# Editing a minibinder against dTDP-4-dehydrorhamnose 3,5-epimerase

Target, dTDP-4-dehydrorhamnose 3,5-epimerase: MHVTPLSPPGLLRLVPPRFGDGRGWFCTVYAAETLAGLGIGEAFVQDSVSFSERAGTVRGLHFQRPPHGQGKLVRVVRGRIRDVSVDLRVGSPAYGEHAAVELAAEGGEQVWVPPGFAHGFVTLEDATEVHYKSTAAWAPASEGGLAFDCPALGIDWGVTRAEAVLSERDRELPGFAGFESPFRPGAEAARDR

Starting binder, 63 residues: QPRFPYSAEELAQAYFDYGLSPEEMLESAAKQLRRFGLEDQIDEYAEQIREEYEELIRERRRQ

Modelled complex:
Amino acid sequence: MHVTPLSPPGLLRLVPPRFGDGRGWFCTVYAAETLAGLGIGEAFVQDSVSFSERAGTVRGLHFQRPPHGQGKLVRVVRGRIRDVSVDLRVGSPAYGEHAAVELAAEGGEQVWVPPGFAHGFVTLEDATEVHYKSTAAWAPASEGGLAFDCPALGIDWGVTRAEAVLSERDRELPGFAGFESPFRPGAEAARDR
Amino acid sequence: QPRFPYSAEELAQAYFDYGLSPEEMLESAAKQLRRFGLEDQIDEYAEQIREEYEELIRERRRQ
Repeated sequence: MHVTPLSPPGLLRLVPPRFGDGRGWFCTVYAAETLAGLGIGEAFVQDSVSFSERAGTVRGLHFQRPPHGQGKLVRVVRGRIRDVSVDLRVGSPAYGEHAAVELAAEGGEQVWVPPGFAHGFVTLEDATEVHYKSTAAWAPASEGGLAFDCPALGIDWGVTRAEAVLSERDRELPGFAGFESPFRPGAEAARDR
Repeated sequence: QPRFPYSAEELAQAYFDYGLSPEEMLESAAKQLRRFGLEDQIDEYAEQIREEYEELIRERRRQ
């Protein structure tokens, strides 16, 4: 497994090994013991897939408030994305900073996003399928988000708002200036599984 | 009237737990105040962060 720590701290880029022969390749895309050895000991409780018909589709930026914060293990099943994570942890030295990582089905790259980040992506190819595992179930009452193109975040998506394919919800998300993050020290309360 | 929603005590404790130096704490706090449009409060808030840091160091030395 090739592992690259990213900034903001806690983000990891992962490339699981592929074992090729004349038929193609085999890859273990998730192994709990392997991730635990990297400090990712949270149980994954939900798997989700998105399919986006067009390149330039933006999903995000999304988070769930404590105690329903989600860690995410993200990979691309078909196509390519620019994956973006924004650090919302109030005491983090990198609060409000972001990482942008290209993930492609061909490359087999993954990203680990701890709880306390807003997450999103832009598709770089048509017919892109993104799979992710989450450490907490979808909790609609705890959902929040940030406008992907907020100037205060300074994220290069490669598309403008006018060019992007966005849901109505994502088009209307609030900006980051004056945003009061719910990810304070001790904000993650214990939760039943 | 805009106000900064995070106390110096809360932020200093979080920064201390992350292992930030006093200089890194001040830089991080200043960035947050700028995001809220509160640049004119940076110097006063930095002084509060320094006071909290000194108390945290004193508490560690008592252990």

All structures and binding effects described here are predicted by computation, not measured at the bench.

## Design 1: p.Tyr18Lys

Binder Tyr18, in helix 1, lies against the target loop formed by Gly91, Ser92 and Pro93. Versus the starting design, the p.Tyr18Lys variant is probably the weaker binder. It yields no reliable bound structure. A flexible, charged lysine is likely a poor substitute for a flat ring on this uncharged stretch. The starting design remains the current lead.

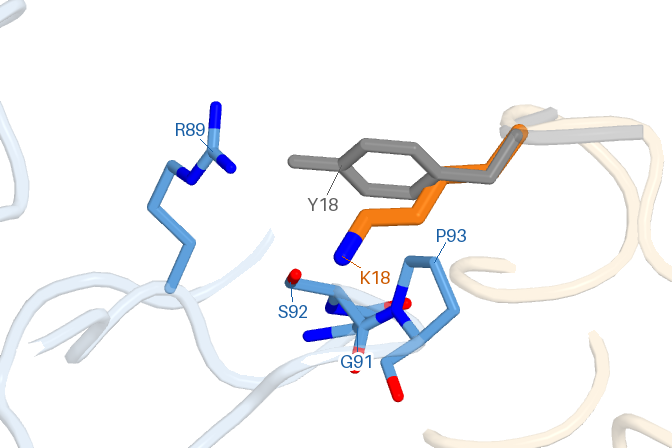
Binder edit p.Tyr18Lys laid onto the earlier pose near target Arg89, Gly91, Ser92 and Pro93, with the old side chain gray, the new one orange and target residues blue. These views use one predicted model apiece and draw its polar contacts as dashes; a bond that most other predictions lack is treated as absent in the text.

## Design 2: p.Tyr15His and p.Gln32Asp

Binder Tyr15, in helix 1, touches target Gly91. Binder Gln32, in helix 2, hydrogen-bonds to the backbone of target Val90 and rests against Tyr95. Together, p.Tyr15His and p.Gln32Asp are expected to lower affinity, and both are dropped. The variant cannot be placed with confidence. Histidine offers a smaller ring, while aspartate is shorter than glutamine and cannot donate a side-chain hydrogen bond, so either could be responsible.

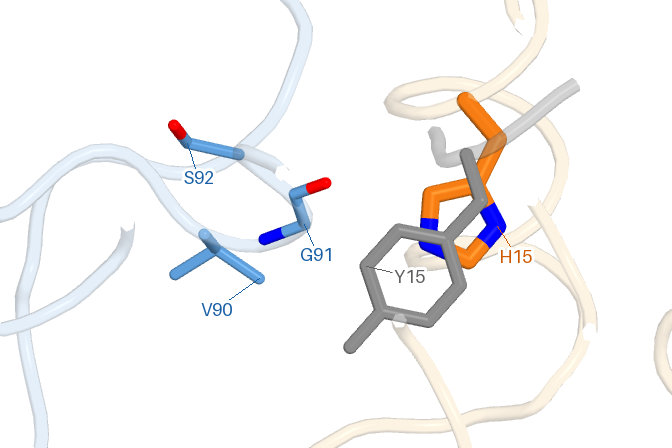
Binder edit p.Tyr15His with target Val90, Gly91 and Ser92.

## Design 3: p.Tyr18Glu and p.Lys31Arg

Binder Tyr18 covers target Gly91 to Pro93, and binder Lys31, in helix 2, forms a salt bridge with target Glu97. As a result of p.Tyr18Glu and p.Lys31Arg, predicted affinity decreases, so the current lead stands. No dependable pose emerges. Arginine preserves the positive charge, making the loss of the ring the likelier cause, as in design 1, though the pair does not separate the two.

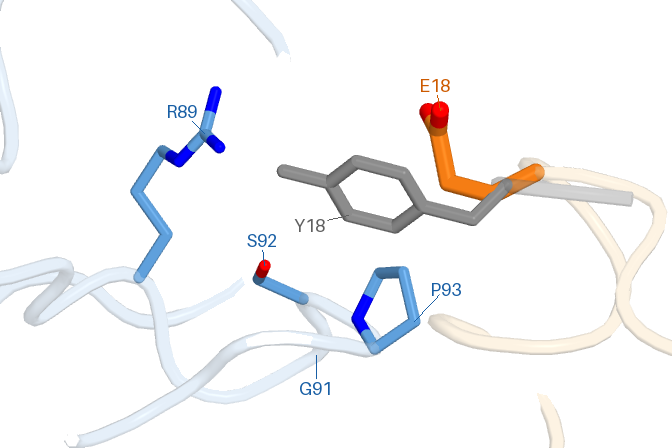
Binder edit p.Tyr18Glu laid onto the earlier pose near target Arg89, Gly91, Ser92 and Pro93.

## Design 4: p.Glu10Arg and p.Leu20His

Binder Glu10, in helix 1, makes a salt bridge with target Arg184 and touches Pro185. Binder Leu20, in a loop, sits against target Pro93. Relative to the current lead, p.Glu10Arg and p.Leu20His make a poorer predicted binder, and neither is kept. The binding mode is uncertain. Charge reversal may set the new arginine against target Arg184, and histidine may suit the proline less well than a nonpolar leucine does.

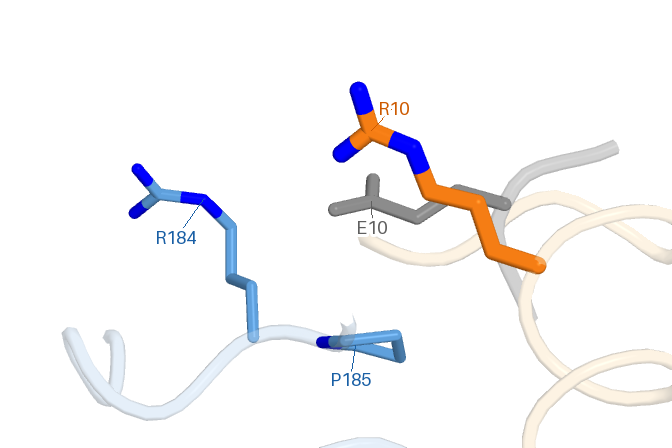
Binder edit p.Glu10Arg with target Arg184 and Pro185.

## Design 5: p.Phe36Val and p.Arg60Glu

Binder Phe36, in helix 2, contacts target Gly178, while binder Arg60, in helix 3, has no consistent partner on the target. Versus the current lead, the variant with p.Phe36Val and p.Arg60Glu is probably the stronger binder, and it takes over.

Binder Val36 meets target Ala177, and Glu60 still makes no lasting contact. Elsewhere, binder Tyr6 gains packing and a hydrogen bond with target Tyr95, and binder Pro5 reaches target Gly178. Hydrogen bonds from binder Pro5 to target Arg184 and from binder Gln32 to target Val90 disappear. The smaller valine may let the binder settle differently, although a contribution from Glu60 cannot be excluded.

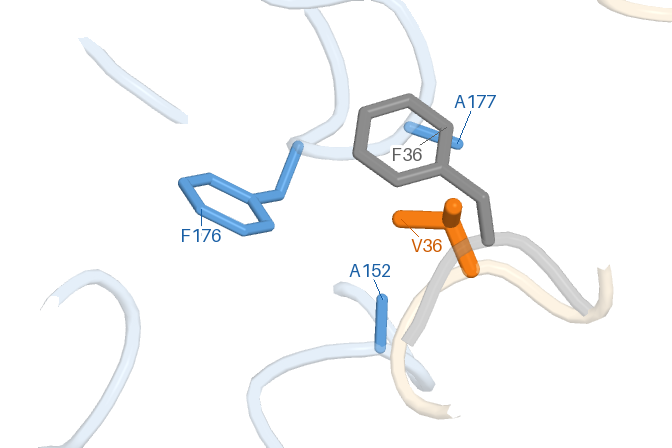
Binder edit p.Phe36Val, with the old binder laid onto the new pose, near target Ala152, Phe176 and Ala177.

## Design 6: p.Tyr18Trp

Binder Tyr18 lies across target Gly91, Ser92 and Pro93. The edit p.Tyr18Trp is expected to raise affinity substantially, and this design becomes the current lead.

Tryptophan keeps those contacts, extends to target Arg89 and hydrogen-bonds to the backbone of target Val90. Binder Arg35 also gains a salt bridge with target Glu97. The broader ring probably covers more of the loop, which fits the poor showing of the lysine and glutamate variants at this position.

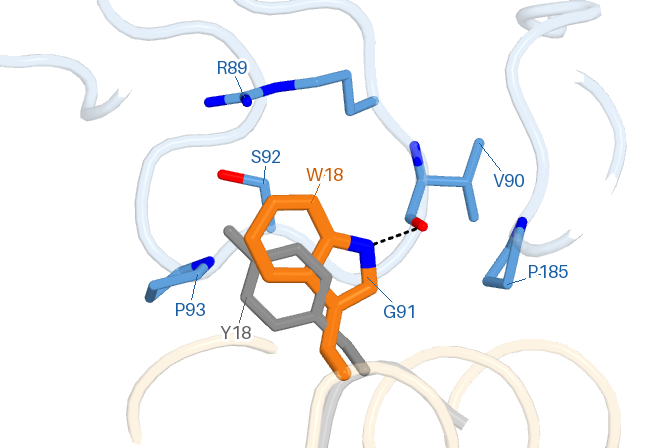
Binder edit p.Tyr18Trp with target Arg89, Val90, Gly91, Ser92, Pro93 and Pro185.

## Design 7: p.Tyr6Phe and p.Trp18Phe

Binder Tyr6, in the N-terminal loop, contacts target Val90, Tyr95, Glu180 and Arg184, and hydrogen-bonds to Tyr95 and the Ser181 backbone. Binder Trp18 spans the target loop from Arg89 to Pro93, with its hydrogen bond to Val90. As a result of p.Tyr6Phe and p.Trp18Phe, computed affinity falls sharply, and the current lead is unchanged.

Both phenylalanines retain most of the packing, but the hydrogen bonds vanish, as does the contact between binder position 6 and target Arg184. A ring alone seems insufficient at one or both sites; the lost hydroxyl and the lost indole cannot be weighed separately.

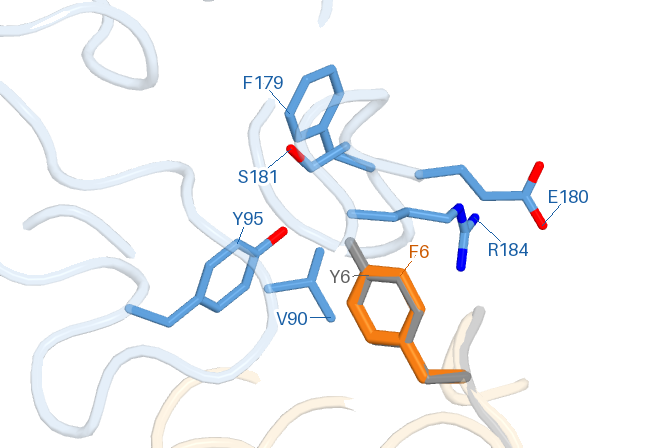
Binder edit p.Tyr6Phe with target Val90, Tyr95, Phe179, Glu180, Ser181 and Arg184.

## Design 8: p.Val36Thr

Binder Val36 rests against target Ala177. Relative to the current lead, p.Val36Thr makes a much poorer predicted binder, so valine stays. The model finds no convincing placement. Threonine has nearly the same shape but trades a methyl for a hydroxyl, suggesting that this spot needs a nonpolar surface.

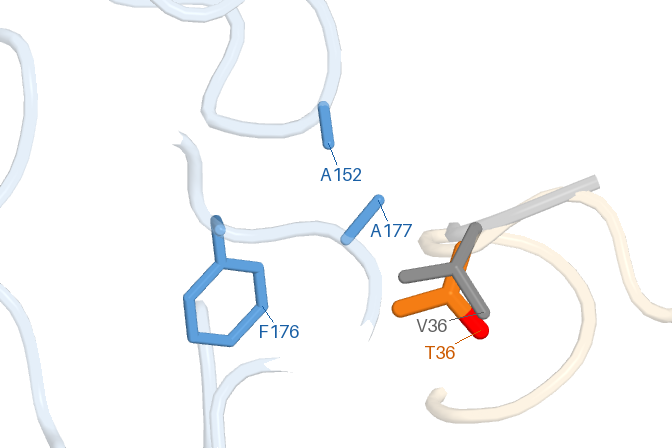
Binder edit p.Val36Thr with target Ala152, Phe176 and Ala177.

## Design 9: p.Ala14Gly

In the current lead, binder Ala14 in helix 1 touches target Val90 and Pro185. Versus that design, the p.Ala14Gly variant is probably the stronger binder, and it is carried forward.

Glycine only grazes target Gly91. However, binder Tyr6 gains a hydrogen bond to the backbone of target Phe179, and binder Glu10 settles against target Val90 and Pro185, no longer close to the like-charged Glu180. Binder Asp17 loses touch with target Pro185, and binder Trp18 gives up its hydrogen bond to target Val90, which therefore seems dispensable. Glycine usually destabilizes a helix, but removing the methyl may allow a better fit here.

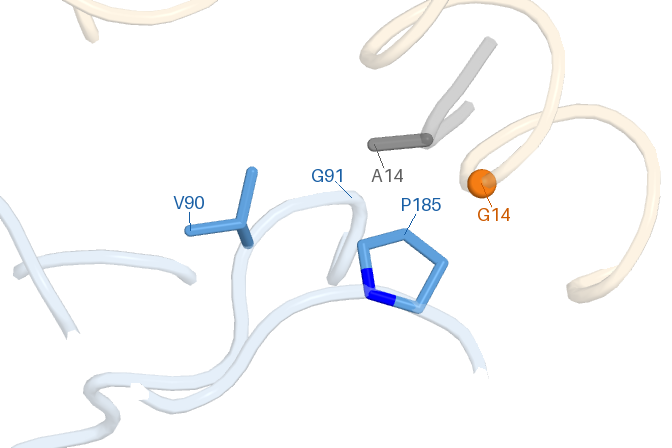
Binder edit p.Ala14Gly with target Val90, Gly91 and Pro185.

## Design 10: p.Pro5Glu

Binder Pro5, in the N-terminal loop, leans on target Glu180. The edit p.Pro5Glu is expected to lower affinity greatly and is discarded. No trustworthy complex results. Repulsion from target Glu180 is possible, but so is the loss of the proline's rigidity next to binder Tyr6.

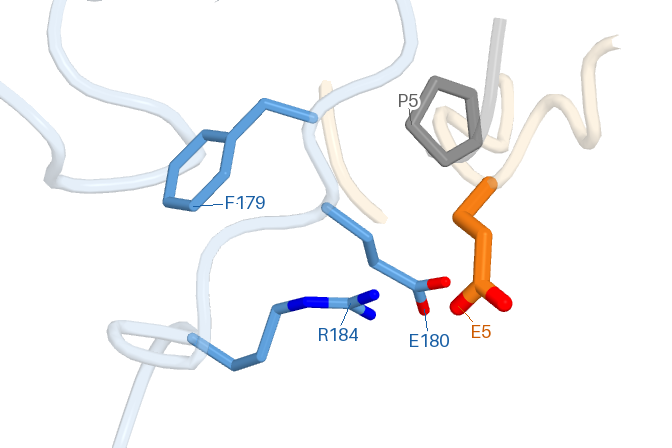
Binder edit p.Pro5Glu laid onto the earlier pose near target Phe179, Glu180 and Arg184.

## Design 11: p.Pro5Arg

Binder Pro5, in contact with target Glu180, now changes to a positively charged residue. As a result of p.Pro5Arg, predicted affinity drops steeply, and proline is retained. The pose is again unresolved. Since both charges fare badly, repulsion alone is an unlikely explanation; the proline ring probably holds the loop in a useful shape.

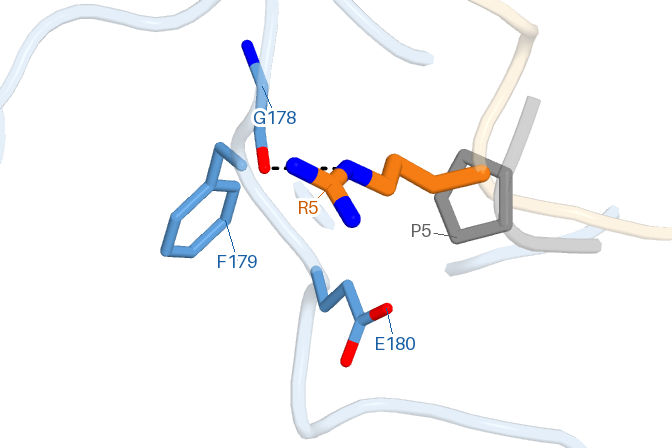
Binder edit p.Pro5Arg with target Gly178, Phe179 and Glu180.

## Design 12: p.Ser28Ala and p.Lys31Arg

In helix 2, binder Ser28 just brushes target Pro93, and binder Lys31 pairs with target Glu97. Relative to the current lead, p.Ser28Ala and p.Lys31Arg make a better predicted binder, and both are kept.

Ala28 remains at the fringe of the interface. Arg31 preserves the salt bridge and adds a hydrogen bond to the backbone of target Pro93. Its guanidinium group can serve both partners, while alanine may stabilize the helix, so the credit cannot be assigned to either alone. The result also supports suspecting p.Tyr18Glu in design 3.

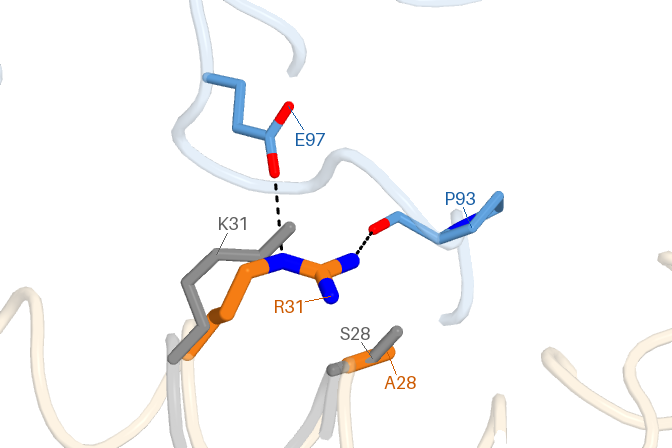
Binder edits p.Lys31Arg and p.Ser28Ala with target Pro93 and Glu97.

## Design 13: p.Val36Gln

Binder Val36 now nestles against target Phe176 and Ala177. Versus the current lead, the p.Val36Gln variant is probably a far weaker binder, and it is set aside. Glutamine hydrogen-bonds to the backbone of target Gly178 but loses the valine's packing. Taken with the phenylalanine and threonine variants, this suggests that the site prefers a side chain that is both compact and nonpolar.

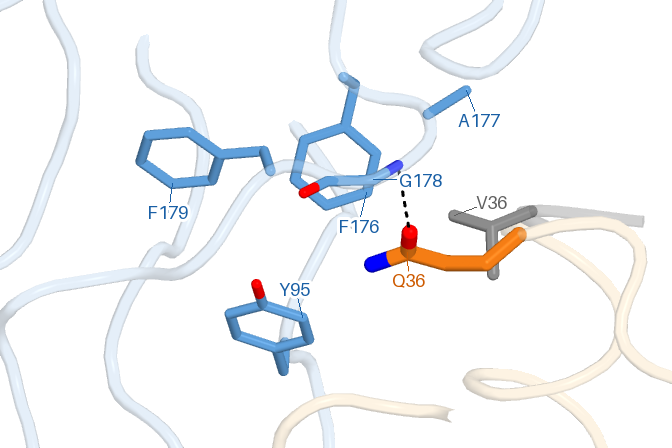
Binder edit p.Val36Gln with target Tyr95, Phe176, Ala177, Gly178 and Phe179.

## Design 14: p.Leu11Met and p.Asp17Glu

In helix 1, binder Leu11 makes only glancing contact with target Val90 and Gly91, and binder Asp17 lies against target Arg191. Together, p.Leu11Met and p.Asp17Glu are expected to lower affinity, so the current lead holds.

Met11 sits more fully against target Val90 and Gly91, and binder Tyr15 reaches target Pro93, but Glu17 has no stable partner. Losing target Arg191 may outweigh the added packing, or methionine may fit less well than it appears to. The contacts do not settle it.

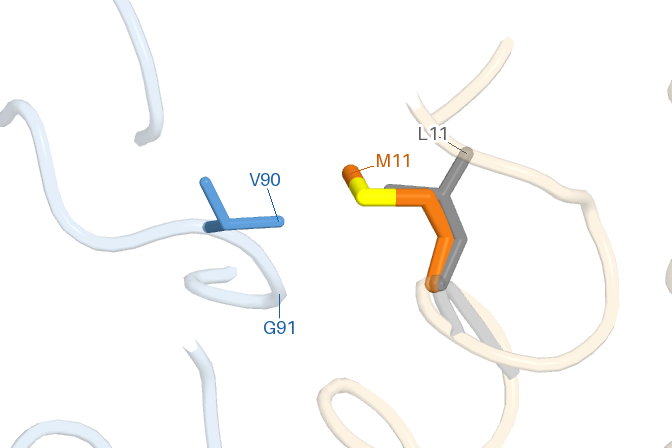
Binder edit p.Leu11Met with target Val90 and Gly91.

## Design 15: p.Gln32Met

Binder Gln32 now hydrogen-bonds to the backbone of target Ser92 and Pro93 and rests against Tyr95. As a result of p.Gln32Met, modelled affinity decreases, and glutamine stays. Methionine keeps the contact with target Tyr95 but forms no hydrogen bonds. The amide probably matters as a donor to the target backbone, a role that aspartate in design 2 cannot fill either.

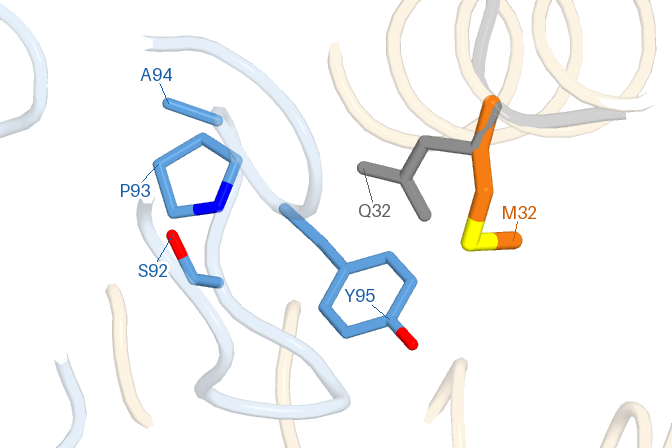
Binder edit p.Gln32Met with target Ser92, Pro93, Ala94 and Tyr95.

## The resulting binder

Design 12 is the best overall, carrying p.Ala14Gly, p.Tyr18Trp, p.Ser28Ala, p.Lys31Arg, p.Phe36Val and p.Arg60Glu. It is predicted to bind far better than the starting design, with a confidently modelled interface.

Final binder: QPRFPYSAEELAQGYFDWGLSPEEMLEAAARQLRRVGLEDQIDEYAEQIREEYEELIREERRQ

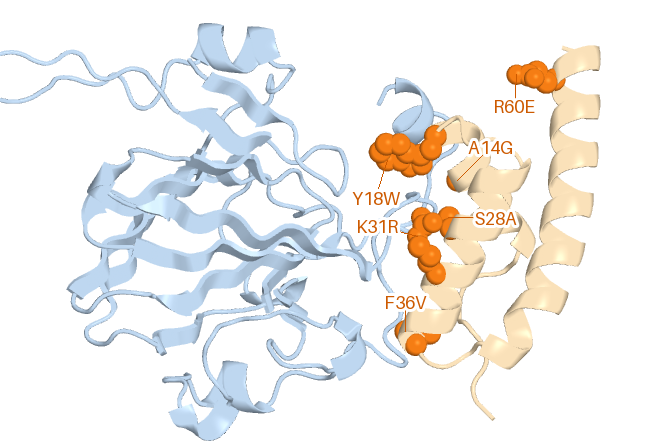
The whole final complex, with the target pale blue, the binder pale orange and the side chains that differ from the start as orange spheres.

## What this target wants from a binder

The predictions favor covering the target loop from Arg89 to Pro93 with a broad aromatic ring, best supplied by binder Trp18 and supported by Tyr15 and Leu20. They also favor glycine over alanine at binder position 14. On helix 2, they favor donors to the target backbone at Arg31 and Gln32, a positive charge facing target Glu97, and a compact, nonpolar Val36 against target Phe176 and Ala177. Binder Arg35, never edited, reaches target Gly96, Glu97, Ala152 and Phe176.

Near the binder's N-terminus, the preferred designs keep a rigid Pro5, a hydrogen-bonding Tyr6 and an acidic Glu10 opposite target Arg184, although the evidence for the latter two comes from paired edits. The predictions argue against charged residues at binder positions 5 and 18, polar ones at 36, and giving up the amide at 32.